# An antibody Fv against an XRE family transcriptional regulator

A tyrosine set in a helix was the landmark of this site, with a polar loop and a partly hydrophobic helical face nearby. The target was an XRE family transcriptional regulator from Bacilli, possibly a single domain of it, and the binder was an antibody Fv. All structures and binding effects described here came from computation, not from experiment.

Target sequence: MDELRSISELRESYCLSQKELAEILGISSKTLWNYEQDSSNIPNAVLSKIMIVFEVKYDQIFLGKKYEKNVLKRQIIFDRAAQLKNSAHDETCATSA

Starting design: VH: QVQLVESGGGLVKPGGSLRLSCAASGFSISNAFMSWVRQAPGKGLEWVGRIKINGANTTTDYAAPVKGRFTFSRDDSKNTLYLQMSSLKTEDTALYYCTTVEFSISYDYSLSEYWGQGTLVTVSS VL: DIQMTQSPSSLSASVGDRVTITCRASQSIDRNLNWYQQKPGKAPKFLIYAASELSGGVPSRFRGSGSGTDFTLTISSLQPEDFATYYCQQDYGSPYTFGQGTKVEIK

Predicted structure:
């Protein structure tokens, strides 16, 4: 359904460089890079600007470490793969008895 | 309107435990940035910790003096944030405020912060 | 931890005076600086965020400025309701430390 998107995913979806987004947000490129690695402590004023700029709500932004987001993304694929396997089994079993 | 009401404070001996409550109205804690800030009698403000909740994703951070002793929890059905305090020390004596951030759609401002009235915790022999 | 140092710790002023309070961070915090007002027996009130942005409903006589390590709160014409203790807070990085406060008293 609504997938949470990291700051880097939002930036890349609009083809912005880190330098360009950092200028829009009023922070240094290094600071933006740090938030892209770990957004857990992103200042609320910066987060508010991100929400306005990208037209996203608080519940659409992933806040946390990049590794944690990567784990979530990988799990989505593994879950879909498991459902495809189960659907194939269901079709086999659904042939009438 | 956003409102926060803290409760659960009281007198406790060193080494004891308390659970503070922050009952929220006017917004859902399931998508919220909330904090606890404390103020010792006659002293300044001290940040205690914060919780960021956006859907199933939750991140927390705590000030060093309370890390490992204080833990956030919540009850979404009661729209209430809890601060579980254990191994309490006399230096934990303070008025504890709960706070929340509101992200505004107003062109006049993009951010507001609301505070409760506080609940007093006294840690004394 | 980022230390926040306010100056002065207290001041006396009359209604109509221009009041200036400073806040210094022990390292650069860019513009990630909040200001709060606290009256006796009351919870702090959120005044300014991002060094210079007024929160909703805050009178325009309040002005914040600065970036990096040096920040200023100015009240251009002090009103009777402005006698309070003022705190700065950095939200650049955890722990989100406060300054020690500046008490503004009636002269």
């Amino acid at each position: 359904m609504d997938e949470l998107r990291s700051i880097s995913e939002l930036r890349e979806s609009y083809c912005l460089s880190q330098k360009e987004l950092a200028e829009i947000l009023g922070i240094s490129s290094k600071t933006l890079w740090n938030y892209e690695q770990d957004s857990s402590n992103i200042p609320n004023a910066v987060l508010s600007k991100i929400m306005i700029v990208f037209e996203v709500k608080y519940d659409q932004i992933f806040l946390g470490k990049k590794y944690e987001k990567n784990v979530l993304k990988r799990q989505i694929i593994f879950d879909r793969a498991a459902q495809l396997k189960n659907s194939a089994h269901d079709e086999t079993c659904a042939t009438s008895a | 309107q956003v409102q926060l009401v803290e409760s659960g404070g009281g007198l406790v001996k060193p080494g004891g435990s308390l659970r503070l409550s922050c009952a929220a109205s006017g917004f859902s804690i399931s998508n919220a940035f909330m904090s606890w800030v404390r103020q010792a009698p006659g002293k300044g403000l001290e940040w205690v910790g914060r919780i960021k909740i956006n859907g199933a994703n939750t991140t927390t951070d705590y000030a060093a003096p309370v890390k490992g002793r204080f833990t956030f929890s919540r009850d979404d059905s009661k729209n209430t944030l809890y601060l579980q305090m254990s191994s309490l020390k006399t230096e934990d004596t303070a008025l504890y405020y709960c706070t929340t951030v509101e992200f505004s759609i107003s062109y006049d401002y993009s951010l507001s912060e609301y505070w409760g009235q506080g609940t007093l915790v006294t840690v004394s022999s | 931890d980022i230390q926040m140092t306010q100056s002065p710790s207290s001041l006396s002023a009359s209604v109509g005076d221009r009041v200036t309070i400073t806040c210094r961070a022990s390292q650069s915090i860019d513009r990630n600086l909040n200001w709060y007002q606290q009256k006796p027996g009351k919870a702090p009130k959120f005044l300014i965020y991002a060094a210079s942005e007024l929160s909703g409903g805050v009178p325009s006589r309040f002005r914040g400025s600065g970036s990096g390590t040096d920040f200023t709160l100015t009240i251009s014409s002090l009103q009777p309701e402005d006698f309070a203790t003022y705190y700065c807070q950095q939200d650049y990085g955890s722990p989100y430390t406060f300054g020690q406060g500046t008490k503004v008293e009636i002269k």

Residues are numbered sequentially along each chain, not by an antibody scheme. Those marked heavy or light belong to the binder. Each trial mutated the best design so far, called the incumbent, and was compared with it.

In the starting model, target Tyr58 touched all three heavy-chain CDRs, through heavy Ala32, Asn54 and Phe103. Heavy Phe103 also lay against target Asn44, Leu47, Ser48 and Met51, while heavy Phe33, Val101 and Leu111 gathered around target Asn44. The target loop from Ser40 to Ile42 formed hydrogen bonds with heavy Arg50, heavy Lys52 and light Tyr96.

## The light-chain edge and the flank of CDR-H3

Trial 1 introduced light S94L, which was predicted to be harmless but no improvement. The serine in CDR-L3 had only grazed target Asn41, whereas leucine packed against it. Elsewhere, heavy Asn31 gained contacts with target Tyr58 and Asp59, while heavy Ala32 and Lys52 lost hydrogen bonds and heavy Asn57 left target Phe62. Covering a polar loop residue with a hydrophobic side chain apparently offered little, and the incumbent stayed.

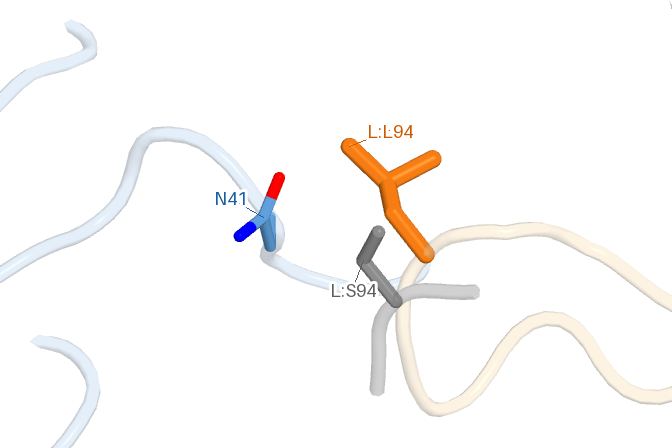
Light S94L beside target Asn41, with the old side chain in gray, the new one in orange and target residues in blue. Throughout, dashed lines are the polar contacts of just the one model drawn; a bond that most other predictions lack is treated as absent in the text.

Trial 2 combined heavy S110D + light Y49R and gave a poorer predicted binder. Heavy Ser110 in CDR-H3 had no stable contact, and light Tyr49, a framework residue, had just brushed target Ala45. The mutant could not be placed reliably on the target, so there were no new contacts to read. Either added charge might have been uncomfortable at the edge of the interface, and neither was kept.

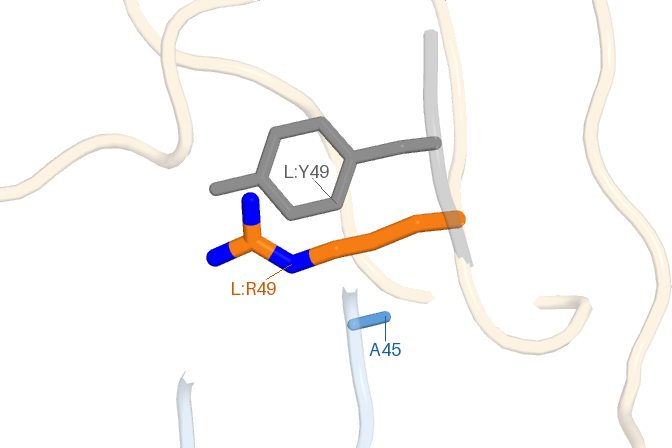
Light Y49R near target Ala45.

In trial 3, heavy S110R left predicted binding about the same. Arginine, like serine, found no lasting partner, and heavy Ala32, Lys52 and Asn57 lost the same contacts as in trial 1. The position evidently had room for a long, positively charged side chain, though this did not reveal which mutation had caused the trouble in trial 2. The incumbent was retained.

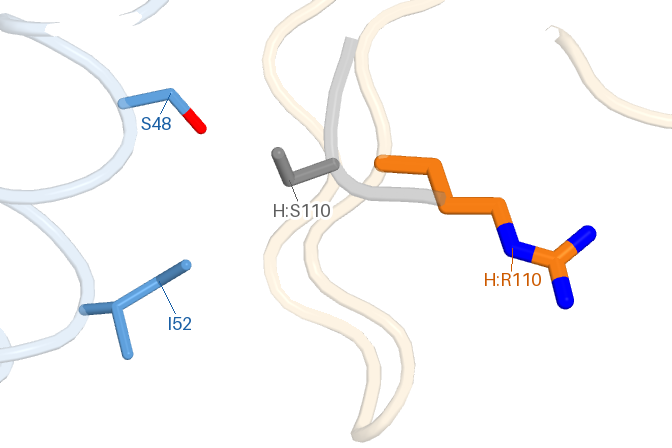
Heavy S110R near target Ser48 and Ile52.

Trial 4 tested light D30T, and predicted affinity hardly moved. The aspartate in CDR-L1 had formed a hydrogen bond with target Thr31, which the threonine did not maintain. That bond was probably worth little, as is common at an exposed rim where water makes an equally good partner. Threonine was not adopted.

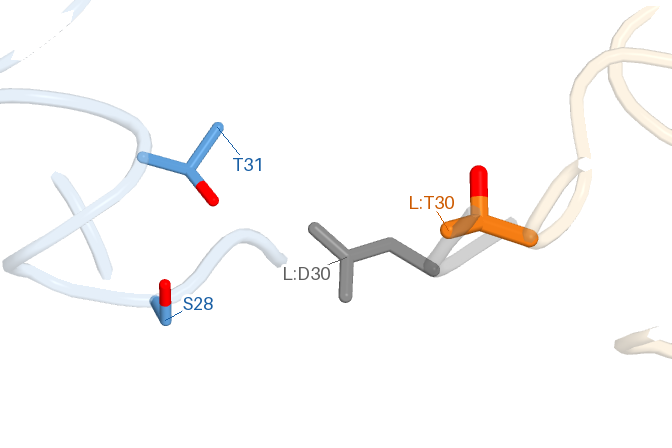
Light D30T near target Ser28 and Thr31.

## CDR-H2 and the surface around target Tyr58

With heavy N57D in trial 5, predicted binding was weaker. The asparagine in CDR-H2 had rested on target Phe62 and made a hydrogen bond to the backbone of target Leu63, but the aspartate variant yielded no trustworthy model of the complex. The two side chains are almost the same size, so the likely cause was chemical. An amide can donate a hydrogen bond to a backbone carbonyl, whereas a carboxylate cannot, and its charge is costly beside hydrophobic residues. The mutation was dropped.

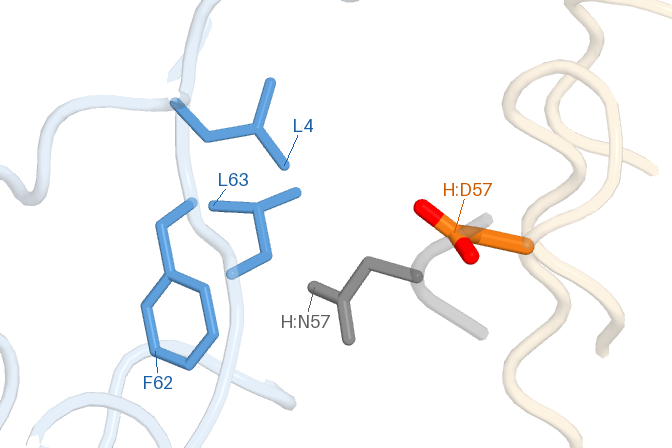
Heavy N57D near target Leu4, Phe62 and Leu63.

Trial 6, heavy A32L + N54D, was predicted to bind worse. The backbone of heavy Ala32 had been hydrogen-bonded to target Tyr58. Heavy Asn54 had packed on that tyrosine and bonded to the backbone of target Tyr58 and Ile61. The mutant's binding mode was too uncertain to interpret. Leucine may have crowded CDR-H1, or aspartate may have removed a needed donor, and the pair was discarded without separating these explanations.

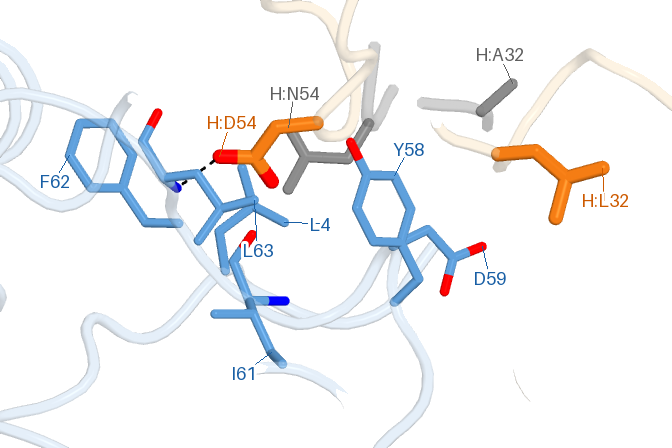
Heavy A32L + N54D with target Tyr58, Asp59, Ile61 and Leu63.

Trial 7 paired heavy G55Q + light Y96H, and predicted affinity increased. The glycine in CDR-H2 had made no steady contact. Glutamine packed against target Asp59 and formed hydrogen bonds with it, involving the backbone of each residue, while neighboring heavy Ala56 reached target Leu4. In CDR-L3, histidine gave up the packing and hydrogen bonds that light Tyr96 had made with target Asn41. The contacts suggested that glutamine supplied the gain, but neither mutation was tested alone. Both entered the new incumbent.

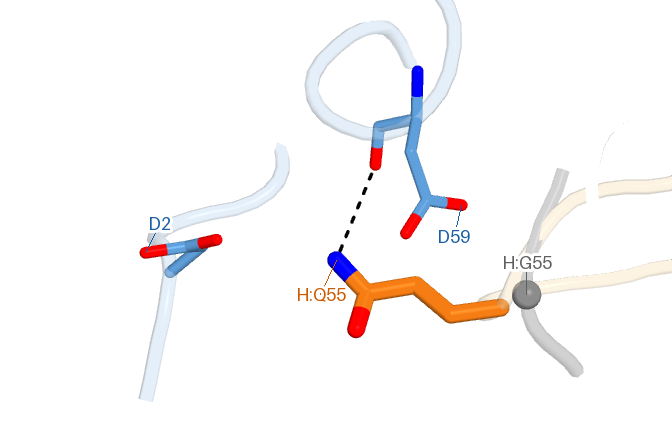
Heavy G55Q near target Asp2 and Asp59.

Heavy N57Q + F103W, in trial 8, made no appreciable difference to predicted binding. Glutamine kept the bond to the backbone of target Leu63 and restored packing on target Phe62, which had lapsed in trial 7. This fitted the idea that heavy position 57 suited a neutral amide. In CDR-H3, tryptophan covered target Asn44, Leu47, Met51 and Tyr58 as phenylalanine had, but lost target Ser48. The larger ring reached nothing new, and the incumbent stood.

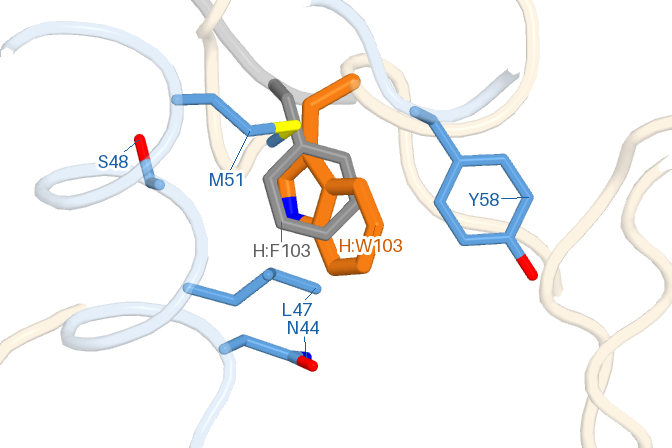
Heavy F103W against target Asn44, Leu47, Ser48, Met51 and Tyr58.

## Around target Asn44 and along its helix

Trial 9 made the single mutation heavy F33R, and predicted binding was far stronger. The phenylalanine in CDR-H1 had simply leaned on target Asn44. Arginine formed a hydrogen bond with that residue, added bonds to the backbone of target Ser40 and Ile42, and packed against target Tyr58. Its guanidinium group can donate in several directions, which probably suited a cluster of oxygen atoms that a phenyl ring could only cover.

The surrounding network shifted as well. Heavy Lys52 moved from the backbone of target Ser40 to target Asn41, where heavy Arg50 lost its bond. The backbone of heavy Ile53 bonded to target Tyr58, heavy Gln55 packed on target Leu4, and heavy Asn54 let go of target Ile61. This design became the incumbent.

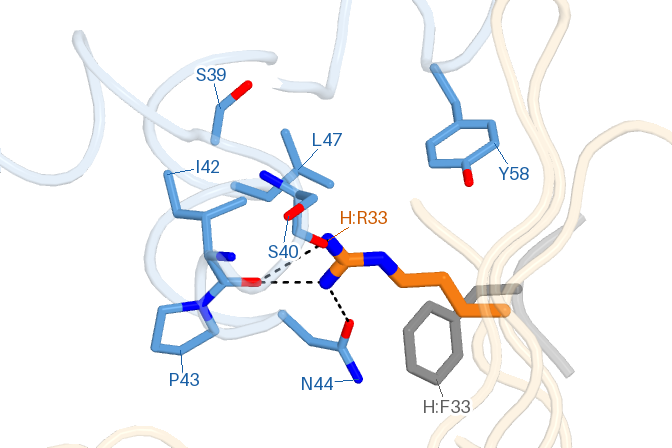
Heavy F33R with target Ser40, Ile42, Asn44 and Tyr58.

Trial 10 brought heavy I105V + light H96Y, which produced a better predicted binder. The isoleucine in CDR-H3 had packed on target Met51 and Lys57, while the smaller valine held no steady contact. The restored light Tyr96 only skimmed target Asn41, which histidine had not engaged, and did not recover its original hydrogen bonds. Heavy Ser110 newly packed on target Ile52. CDR-H3 may have settled differently, but the contacts did not clearly explain the gain. Both mutations were carried forward.

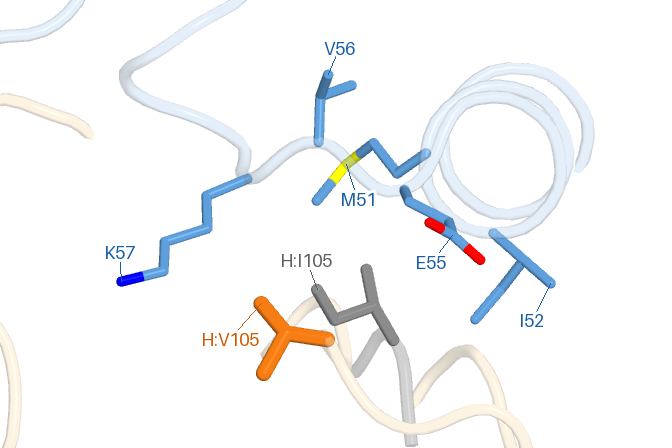
Heavy I105V near target Met51, Ile52 and Lys57.

In trial 11, heavy S104G was predicted to be neutral. The serine in CDR-H3 had made only glancing contact with target Ile52, and glycine made none that lasted. Heavy Tyr109 took over from heavy Ser110 in packing on that isoleucine. The serine side chain therefore seemed dispensable, but the incumbent was unchanged.

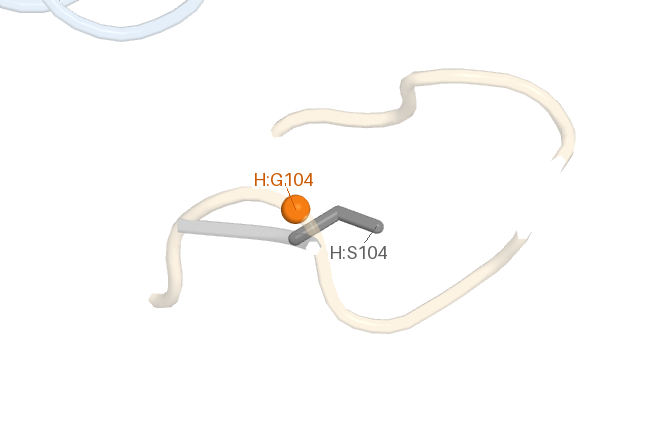
Heavy S104G, with no target residue close enough to be drawn.

## The heavy-chain polar network and its periphery

For heavy K52L + I53T in trial 12, predicted affinity decreased. Replacing the lysine in CDR-H2 removed its hydrogen bond to target Asn41, leaving a leucine that scarcely reached target Ser40 and Asn41. Heavy Arg50 stepped in to contact target Asn41, and threonine preserved the backbone bond from heavy position 53 to target Tyr58. Loss of the lysine donor was a plausible cause, although the threonine could also have contributed. The pair was rejected.

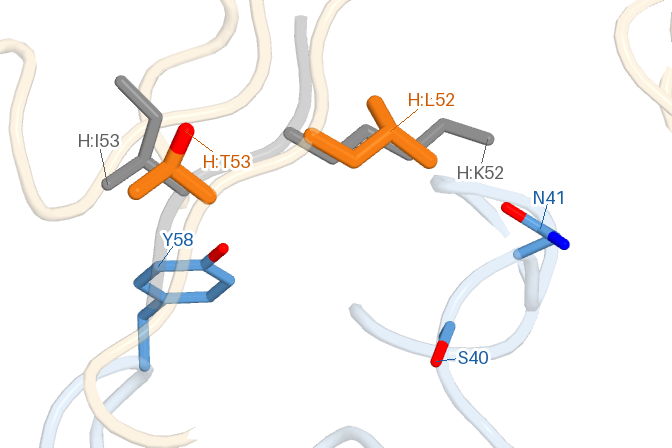
Heavy K52L + I53T with target Ser40, Asn41 and Tyr58.

Trial 13 joined heavy I53T + light S94N and was predicted to be harmful. Threonine again kept the backbone bond to target Tyr58, and heavy Arg50 again bonded to target Asn41. Neither serine nor asparagine at light position 94 held a steady contact. The contacts thus offered no clear explanation. Heavy I53T was common to this trial and the previous one, hinting that isoleucine helped support CDR-H2, but it was never tested alone. The incumbent remained.

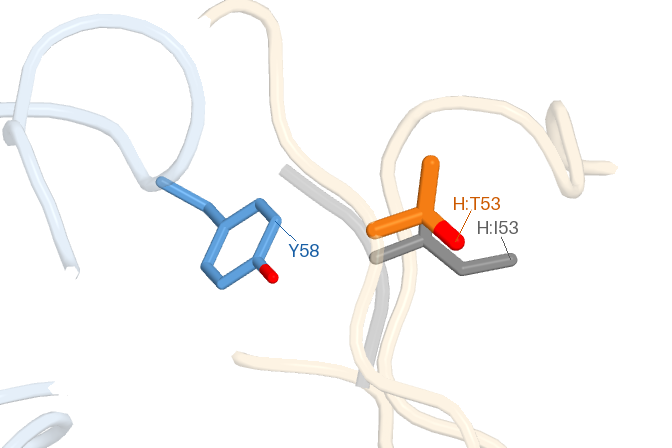
Heavy I53T near target Tyr58.

Trial 14, heavy N31A + R33F, gave a much poorer predicted binder. In CDR-H1, alanine touched target Asp59 where asparagine had packed on target Tyr58. Phenylalanine returned to resting on target Asn44, without the arginine's hydrogen bonds to target Ser40, Ile42 and Asn44 or its packing on target Tyr58. Heavy Asn54 also lost its hold on target Tyr58 and Leu63. The result mirrored trial 9, making loss of the arginine the likeliest main cause, although alanine may have added to it. Neither mutation was kept.

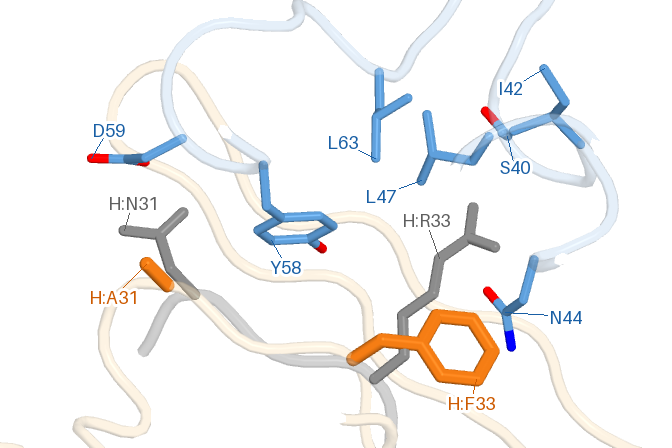
Heavy N31A + R33F with target Ser40, Ile42, Asn44, Tyr58 and Asp59.

With heavy Y109W + light D30L in trial 15, predicted binding was far weaker. The tyrosine in CDR-H3 had no stable contact, whereas tryptophan packed on target Ile52 and heavy Ser110 lost its contact there. Leucine gave up the faint contacts of light Asp30 with target Ile27 and Thr31. These modest changes did not account for so large a drop. Threonine had been tolerated at light position 30 in trial 4, so a poorly placed leucine or a bulky tryptophan seemed more likely than loss of the aspartate itself. Both were discarded.

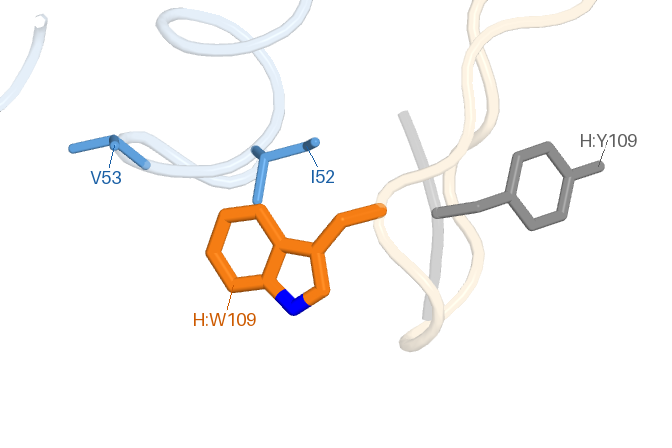
Heavy Y109W near target Ile52 and Val53.

## The resulting interface

The best design overall was the incumbent from trial 10. It carried heavy F33R + G55Q + I105V, with light position 96 back at tyrosine. It was predicted to bind far better than the starting design, and its interface was modelled with confidence.

Final design: VH: QVQLVESGGGLVKPGGSLRLSCAASGFSISNARMSWVRQAPGKGLEWVGRIKINQANTTTDYAAPVKGRFTFSRDDSKNTLYLQMSSLKTEDTALYYCTTVEFSVSYDYSLSEYWGQGTLVTVSS VL: DIQMTQSPSSLSASVGDRVTITCRASQSIDRNLNWYQQKPGKAPKFLIYAASELSGGVPSRFRGSGSGTDFTLTISSLQPEDFATYYCQQDYGSPYTFGQGTKVEIK

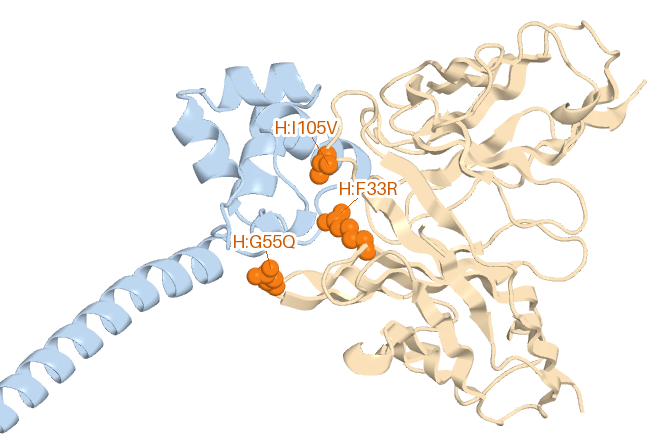
The whole final complex, with the target in pale blue, the binder in pale orange and side chains that differ from the start as orange spheres.

The predictions favored a binder centered on target Tyr58, Asn44 and the Ser40 to Ile42 loop. The clearest preference was for arginine over phenylalanine at heavy position 33, where one side chain could donate hydrogen bonds to the loop backbone and target Asn44 while packing on target Tyr58. Heavy Lys52 and light Asp91 completed this polar patch by bonding to target Asn41 and Asn44, respectively.

Beside it, an aromatic ring at heavy position 103 covered target Leu47, Met51 and Tyr58, flanked by heavy Val101 and Leu111, with phenylalanine apparently large enough. In CDR-H2, the favored designs had neutral amides at heavy positions 54, 55 and 57, facing target Tyr58, Leu4 and the Leu63 backbone.

The predictions argued against aspartate at heavy position 57. Less firmly, because the mutations came in pairs, they also argued against aspartate at heavy position 54, replacing heavy Lys52 or Ile53, and adding hydrophobic bulk at heavy positions 32 and 109 or light position 30. They favored satisfying the target's backbone and polar groups at the center of the site over adding contacts at its rim.